# A nanobody against a DUF4272 protein

The target is a DUF4272 domain-containing protein from the Terrabacteria group, possibly just one domain of it. Its site is mostly helical and mixes hydrophobic and charged side chains.

Target sequence: MIASTQTRLKQHGLEVESLPEVEEIFPIQFREPIELARRTLALHALLGVIFHPQPKEVSEWLSAENFLHELTDRERWAFSITELPEEEMLWKQAAMQTNLLTWRAESLYVLLWASGEISSLLGPDERMEGSLIAECLPALGEPVQPFIQKAEMRPRREILAELHYYFVLNHIAEEIYEQSGESIDGLEPMVVGERLYALHWIACAGQSKWDADEE

Starting nanobody: QVQLVETGGGLVQAGGSLRLSCVASGGESIIFGMGWFRQAPGKERDFVAGILEENIKTYYQDSVKGRFTISRDNAKNTVYLQMNSLKPEDTAVYYCKADVGGSSRDSDVFDVWGRGTLVTVSS

Modelled complex:
Amino acid sequence: MIASTQTRLKQHGLEVESLPEVEEIFPIQFREPIELARRTLALHALLGVIFHPQPKEVSEWLSAENFLHELTDRERWAFSITELPEEEMLWKQAAMQTNLLTWRAESLYVLLWASGEISSLLGPDERMEGSLIAECLPALGEPVQPFIQKAEMRPRREILAELHYYFVLNHIAEEIYEQSGESIDGLEPMVVGERLYALHWIACAGQSKWDADEE
Amino acid sequence: QVQLVETGGGLVQAGGSLRLSCVASGGESIIFGMGWFRQAPGKERDFVAGILEENIKTYYQDSVKGRFTISRDNAKNTVYLQMNSLKPEDTAVYYCKADVGGSSRDSDVFDVWGRGTLVTVSS
């Protein structure tokens, strides 16, 4: 997988002669497929409360599915707008649509890929689009159990290859920015960062907890 | 650091008008939206009106719709609340609020509040 990462970095004009193995970088411990499915649904619901015209319906859906306990404290903060008077709720929701939490769409995209729902990932030079994932997720108000019960994970080797690539890419992009203030052409730091975040969470369960802010 | 200063409060008779101003200054933080809240004695702080930075869309509590208008002057970094047809129940301290991003991280959005300006509506 070092050779694969080197080849993909060349597509961005980056030459790297020596890289550690992924197992030398990370203490590998994979999450179970059911954990991926539950996290995927939580992110689906989070983006739902941010973008759905009737955000209270998203909260009601999660309650009806007994799914509220899957939300992190940050996600519960986002859902707290559904407890406000309607006009204040809509004002806060609209403000949230420009918030950095919306970038979780890229993490959701990786989780769906890792679950086998999506066959291939776009390059880090392309943002995911809702059309890529819409058919993979339960519609608002649909039961979540079929999605959870069919939980799968693609081969661990494939997930580790992406983790290695995104880690190295992110590290190099950060070094270039720190040294020169420049970015790698065509790369969006938030896309790279959010995909890496999800990959790390999947493969490094002993080191990672979703929305653990350390401080 | 963003600071908010409200002006324009005072004493007015029922049926009268006031215009509140809120000037935002300081910092390089991104302001996502601005709004007005009010707190009557012994009550919780209550939403009055909100405006978004990007699309100038406005939001109003039902009790003030048609009487109050929130507006924005981006050149002066100022948000206004035009209050018409004032009623004694509009008596409160009015607070300006901004939703502020401190950095590009998704956990850095927080509220900044002004000191408040008193509006008293006599019958």

Numbering runs sequentially along each chain, not by an antibody scheme. All structures and binding effects here are computed, not measured.

## Around the target's Trp91

The binder's Asp99, in CDR3, only grazes the target's Trp91 and Lys92. What happens if we swap aspartate 99 to leucine?

Predicted affinity increases, and this becomes the working design. Leu99 packs against both residues and binder Phe32 gains the target's Ala95 and Met96, although a hydrogen bond and a salt bridge to target Glu87 disappear. Leucine probably suits the indole ring and lysine's hydrocarbon stem better than a carboxylate does.

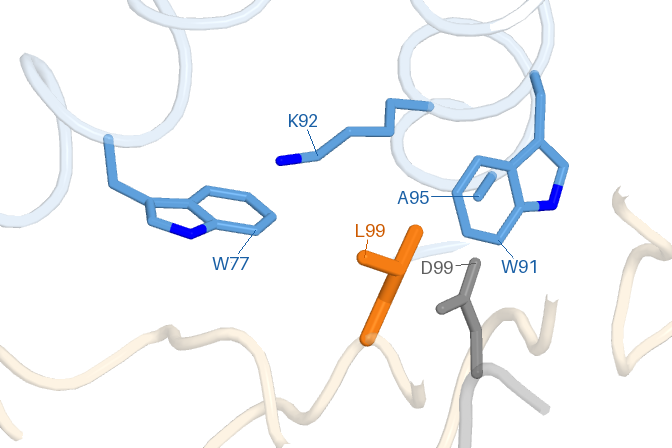
Aspartate 99 (gray) to leucine (orange), with the target's Trp77, Trp91, Lys92 and Ala95 in blue. Here and below, any dashes link polar atoms that lie close in one sampled model; the discussion ignores those that don't recur across predictions.

Gly50, in CDR2, also brushes the target's Trp91. How does glycine 50 to tryptophan fare?

The variant ranks far lower, with no reliable bound pose. There is probably no room for so large a ring, and glycine stays.

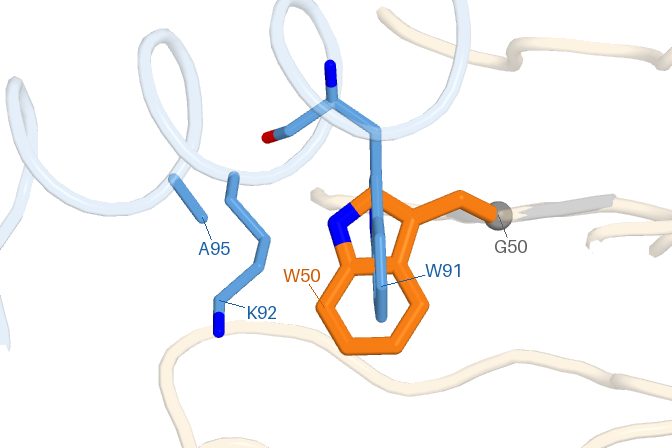
Glycine 50 to tryptophan, laid onto the earlier pose, beside target Trp91, Lys92 and Ala95.

The binder's Met34 scarcely reaches target Trp91, while its Val109 rests against target Arg74 and Trp77. What about methionine 34 to threonine together with valine 109 to glutamate?

Predicted binding is essentially unchanged, and neither swap is kept. Thr34 remains marginal, Glu109 finds no steady partner, and binder Phe32 trades target Ala95 and Met96 for Thr98. Valine's packing may be dispensable, unless the swaps offset each other.

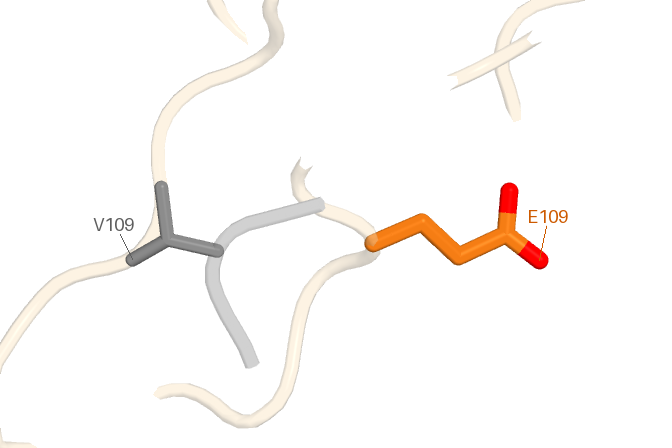
Valine 109 to glutamate, with the old binder laid onto the new pose.

## The aromatic residues of CDR1 and CDR2

The binder's Phe32 lies against the target's Trp77, Ala95, Met96 and Asn99, and binder Gly35 skims target Trp91. What follows from phenylalanine 32 to proline plus glycine 35 to lysine?

The modelled interaction gets much weaker, and the nanobody cannot be placed with confidence. Proline may distort the loop, or lysine may crowd the interface. Both are dropped.

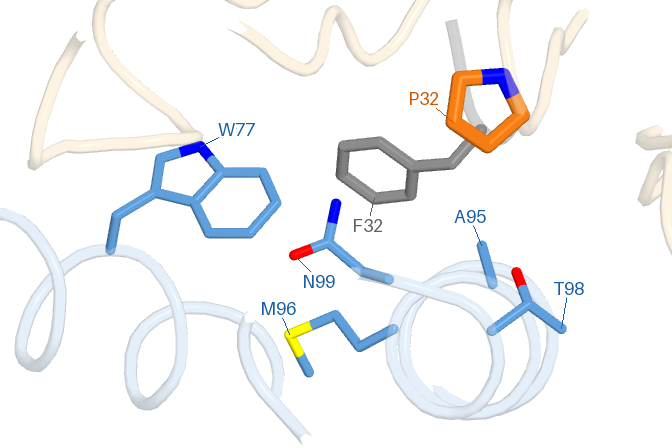
Phenylalanine 32 to proline, laid onto the earlier pose, near target Trp77, Ala95, Met96 and Asn99.

Tyr59, in CDR2, packs against the target's Leu90 and Trp91. What does tyrosine 59 to alanine do?

It is predicted to impair binding severely, leaving no trustworthy pose, so tyrosine stays. A methyl group presumably cannot cover this hydrophobic patch as the ring does.

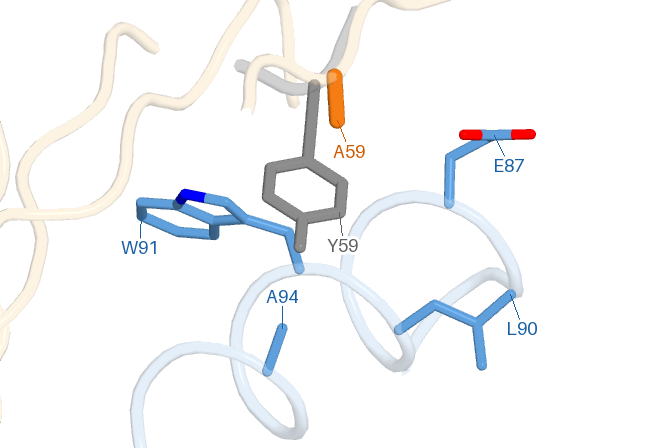
Tyrosine 59 to alanine, with target Glu87, Leu90, Trp91 and Ala94.

Return to the binder's Phe32, against target Trp77, Ala95, Met96 and Asn99. What if we change phenylalanine 32 to tyrosine?

The variant ranks about level and is set aside. Tyrosine keeps Ala95 and Asn99 and meets the target's Thr98 in place of the other two, suggesting that a ring can settle here in several ways.

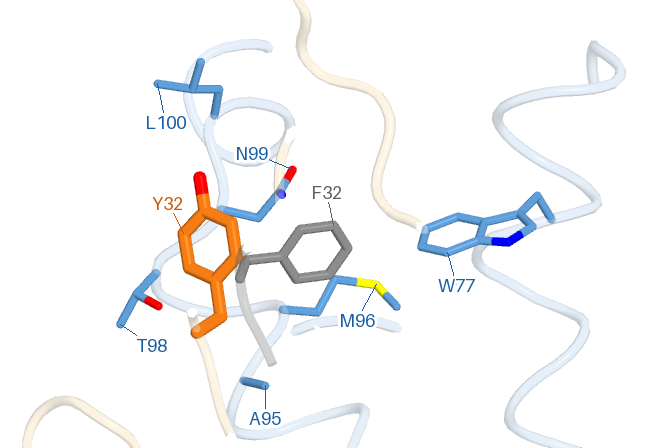
Phenylalanine 32 to tyrosine, among target Trp77, Ala95, Met96, Thr98 and Asn99.

## Opposite the target's Lys92

Asp111, in CDR3, forms a salt bridge with the target's Lys92. Where does aspartate 111 to glutamine rank?

It ranks far lower than the working design. Glutamine hydrogen-bonds to Lys92 and touches target Trp77, but a neutral amide apparently cannot replace the charge.

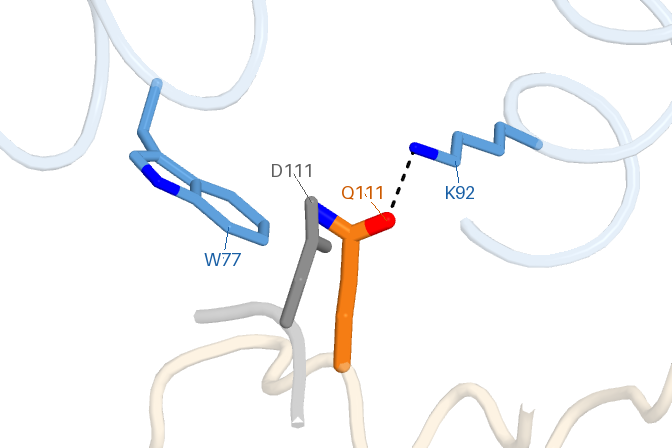
Aspartate 111 to glutamine, beside target Trp77 and Lys92.

Starting from the same salt bridge, what about aspartate 111 to tyrosine?

Predicted affinity decreases sharply. The ring lies against the target's Trp77 and Lys92, yet this packing seems a poor exchange for the ion pair.

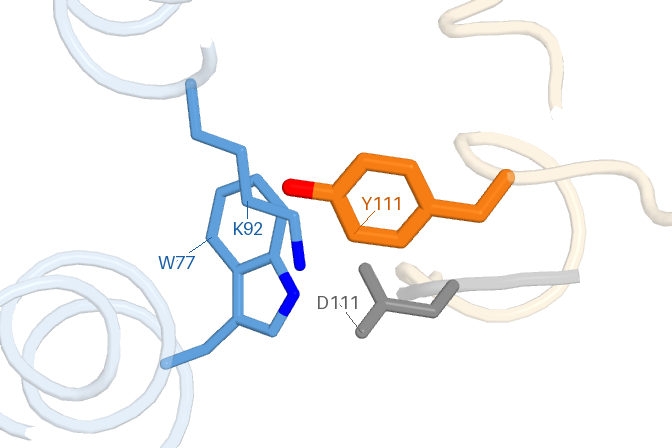
Aspartate 111 to tyrosine, beside target Trp77 and Lys92.

And if Lys92's partner changes from aspartate 111 to tryptophan?

The modelled interaction gets weaker, though less drastically. The indole spans the target's Trp77, Trp91 and Lys92, which may partly compensate. All three replacements remove the negative charge, the likely common cause, and the working design keeps Asp111.

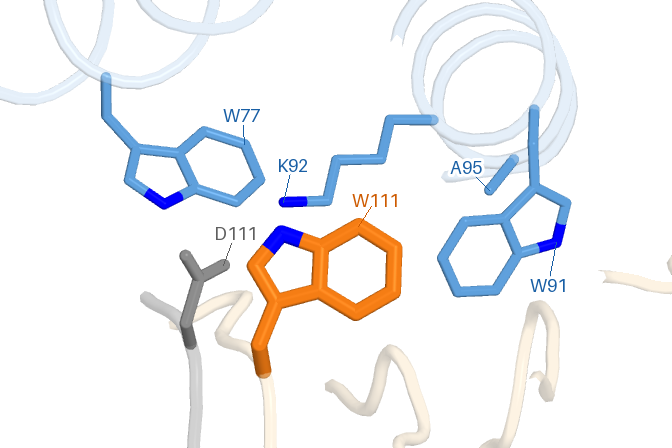
Aspartate 111 to tryptophan, with target Trp77, Trp91, Lys92 and Ala95.

## Along the target's Ala95 and Thr98

The binder's Phe32 still contacts target Trp77, Ala95, Met96 and Asn99. What would you expect of phenylalanine 32 to isoleucine?

Predicted affinity holds roughly steady, and phenylalanine is retained. Isoleucine packs only against Ala95, so the ring's wider reach seems to contribute little.

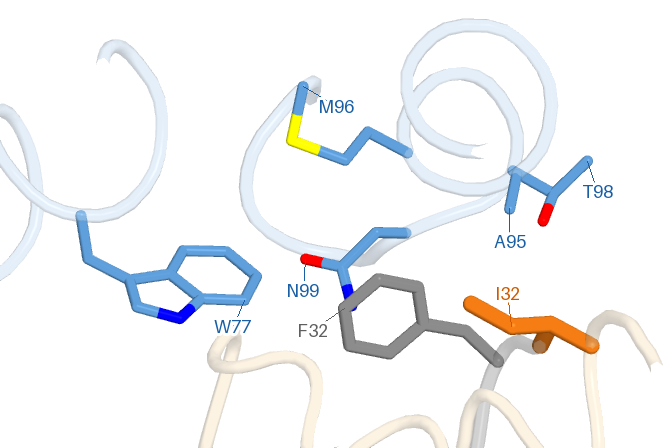
Phenylalanine 32 to isoleucine, near target Trp77, Ala95, Met96 and Asn99.

Glu54, in CDR2, leans on the target's Thr98. How about glutamate 54 to serine?

The ranking hardly moves, and the swap is not adopted. Serine only just reaches Thr98, which suggests that this contact matters little.

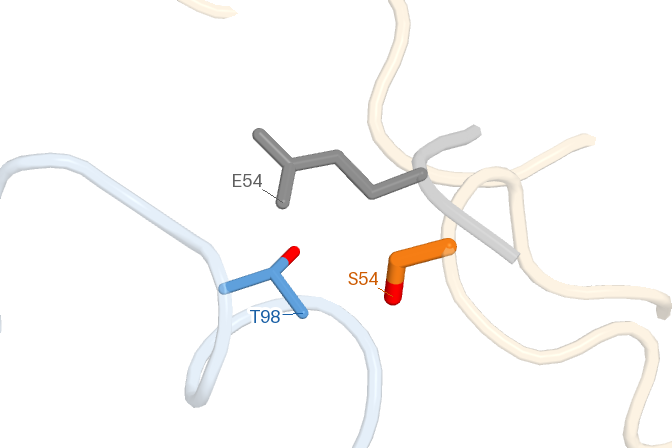
Glutamate 54 to serine, beside target Thr98.

The binder's Leu52 covers target Ala94 and Ala95, and its Asp106 has a backbone hydrogen bond with target Arg74. What comes of leucine 52 to tyrosine with aspartate 106 to glutamate?

The pair is predicted to impair binding greatly, gives no dependable pose and is discarded. Tyrosine may be too bulky against the alanines, but its effect cannot be separated from glutamate's.

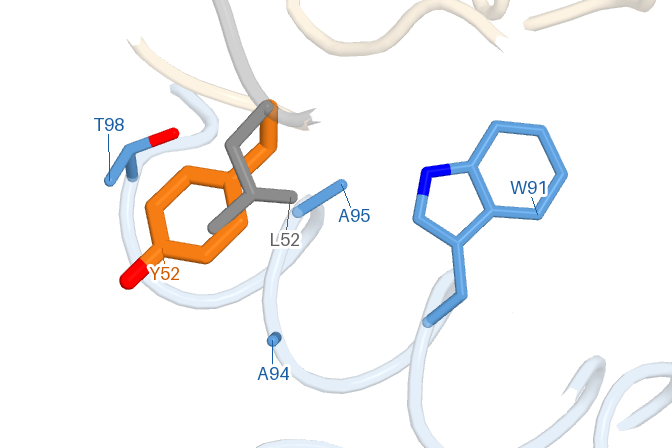
Leucine 52 to tyrosine, with target Trp91, Ala94, Ala95 and Thr98.

## CDR3 near the target's Arg74

The binder's Ser107 makes only glancing contact with target Arg74. What is the effect of serine 107 to arginine?

The modelled interaction gets stronger, making this the working design. Arg107 forms a backbone hydrogen bond with Arg74 and packs against target Tyr197. Backbone hydrogen bonds also appear from binder Met34 to target Trp91 and from binder Gly101 to target Asn99. These gains apparently outweigh two like-charge approaches: Arg107 to target Arg104, and binder Asp108 to target Asp213.

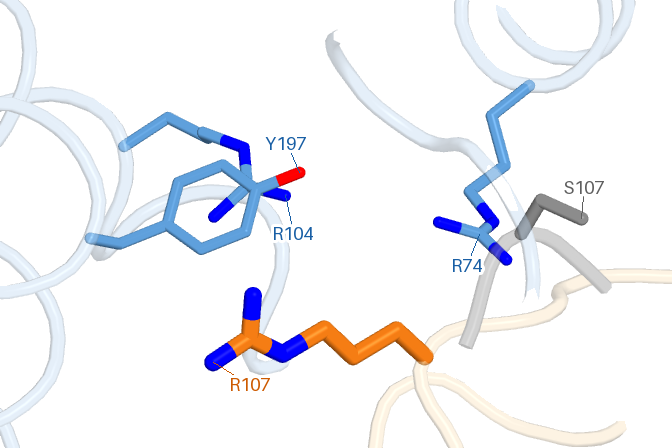
Serine 107 to arginine, with the old binder laid onto the new pose, near target Arg74, Arg104 and Tyr197.

With that arginine now beside the target's Arg74, Arg104 and Tyr197, how does arginine 107 to tryptophan compare?

It ranks lower, so arginine stays. Tryptophan packs instead against the target's Leu100, Met190 and Glu194, and the backbone hydrogen bonds to target Arg74 and Asn99 vanish. A long, flexible, polar side chain may fit this partly charged surface better.

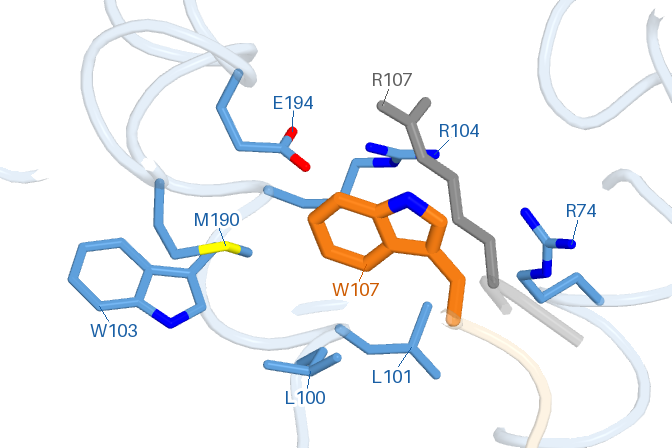
Arginine 107 to tryptophan, among target Arg74, Leu100, Arg104, Met190 and Glu194.

## The target helix from Trp91 to Ala95

The binder's Met34 now has its backbone hydrogen bond with target Trp91, and its Leu52 still covers target Ala94 and Ala95. What about methionine 34 to threonine with leucine 52 to isoleucine?

Together they are predicted to improve binding, and both are kept. Ile52 covers the same alanines, Thr34 merely grazes Trp91, and binder Glu54 regains target Thr98, while binder Asp62 nears the like-charged target Glu87. These contacts do not clearly explain the gain, and neither swap is tested alone.

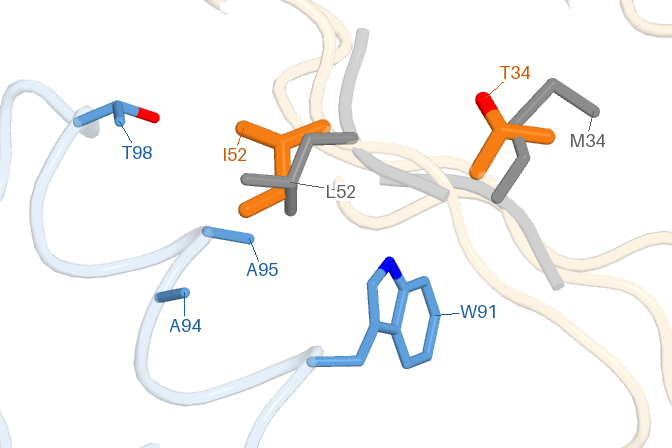
Leucine 52 to isoleucine and methionine 34 to threonine, with target Trp91, Ala94, Ala95 and Thr98.

## The whole interface

The best design carries Thr34, Ile52, Leu99 and Arg107. It ranks far higher than the start and has a confidently predicted interface.

Final sequence: QVQLVETGGGLVQAGGSLRLSCVASGGESIIFGTGWFRQAPGKERDFVAGIIEENIKTYYQDSVKGRFTISRDNAKNTVYLQMNSLKPEDTAVYYCKALVGGSSRDRDVFDVWGRGTLVTVSS

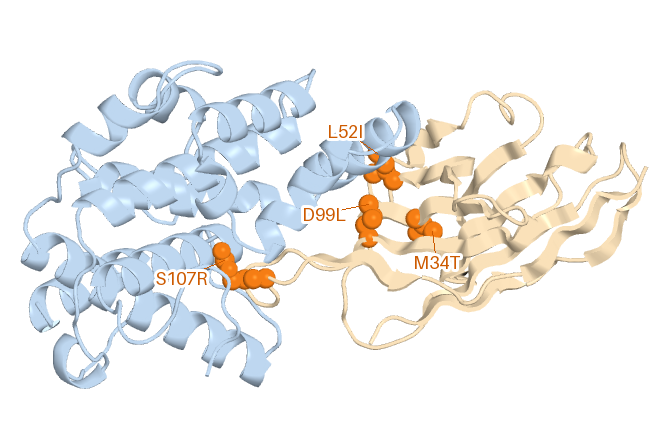
The final complex, with the target pale blue, the binder pale orange and the side chains that differ from the start as orange spheres.

What does this target want? The predictions favor hydrophobic cover for its Trp91 helix, supplied by the binder's Tyr59, Leu99 and Ile52, alongside the untested framework residues Phe37 and Phe47. They favor a negative charge at binder position 111, opposite target Lys92. At binder position 107 they prefer arginine, which in the final model packs against the target's Tyr197 and forms a salt bridge with its Glu194.

Binder position 32 accepts phenylalanine, tyrosine or isoleucine, position 34 methionine or threonine, and position 54 glutamate or serine. The predictions argue against bulk at 50, trimming 59 to alanine, neutralizing 111 and tryptophan at 107. Proline 32 with lysine 35, and tyrosine 52 with glutamate 106, are disfavored as pairs.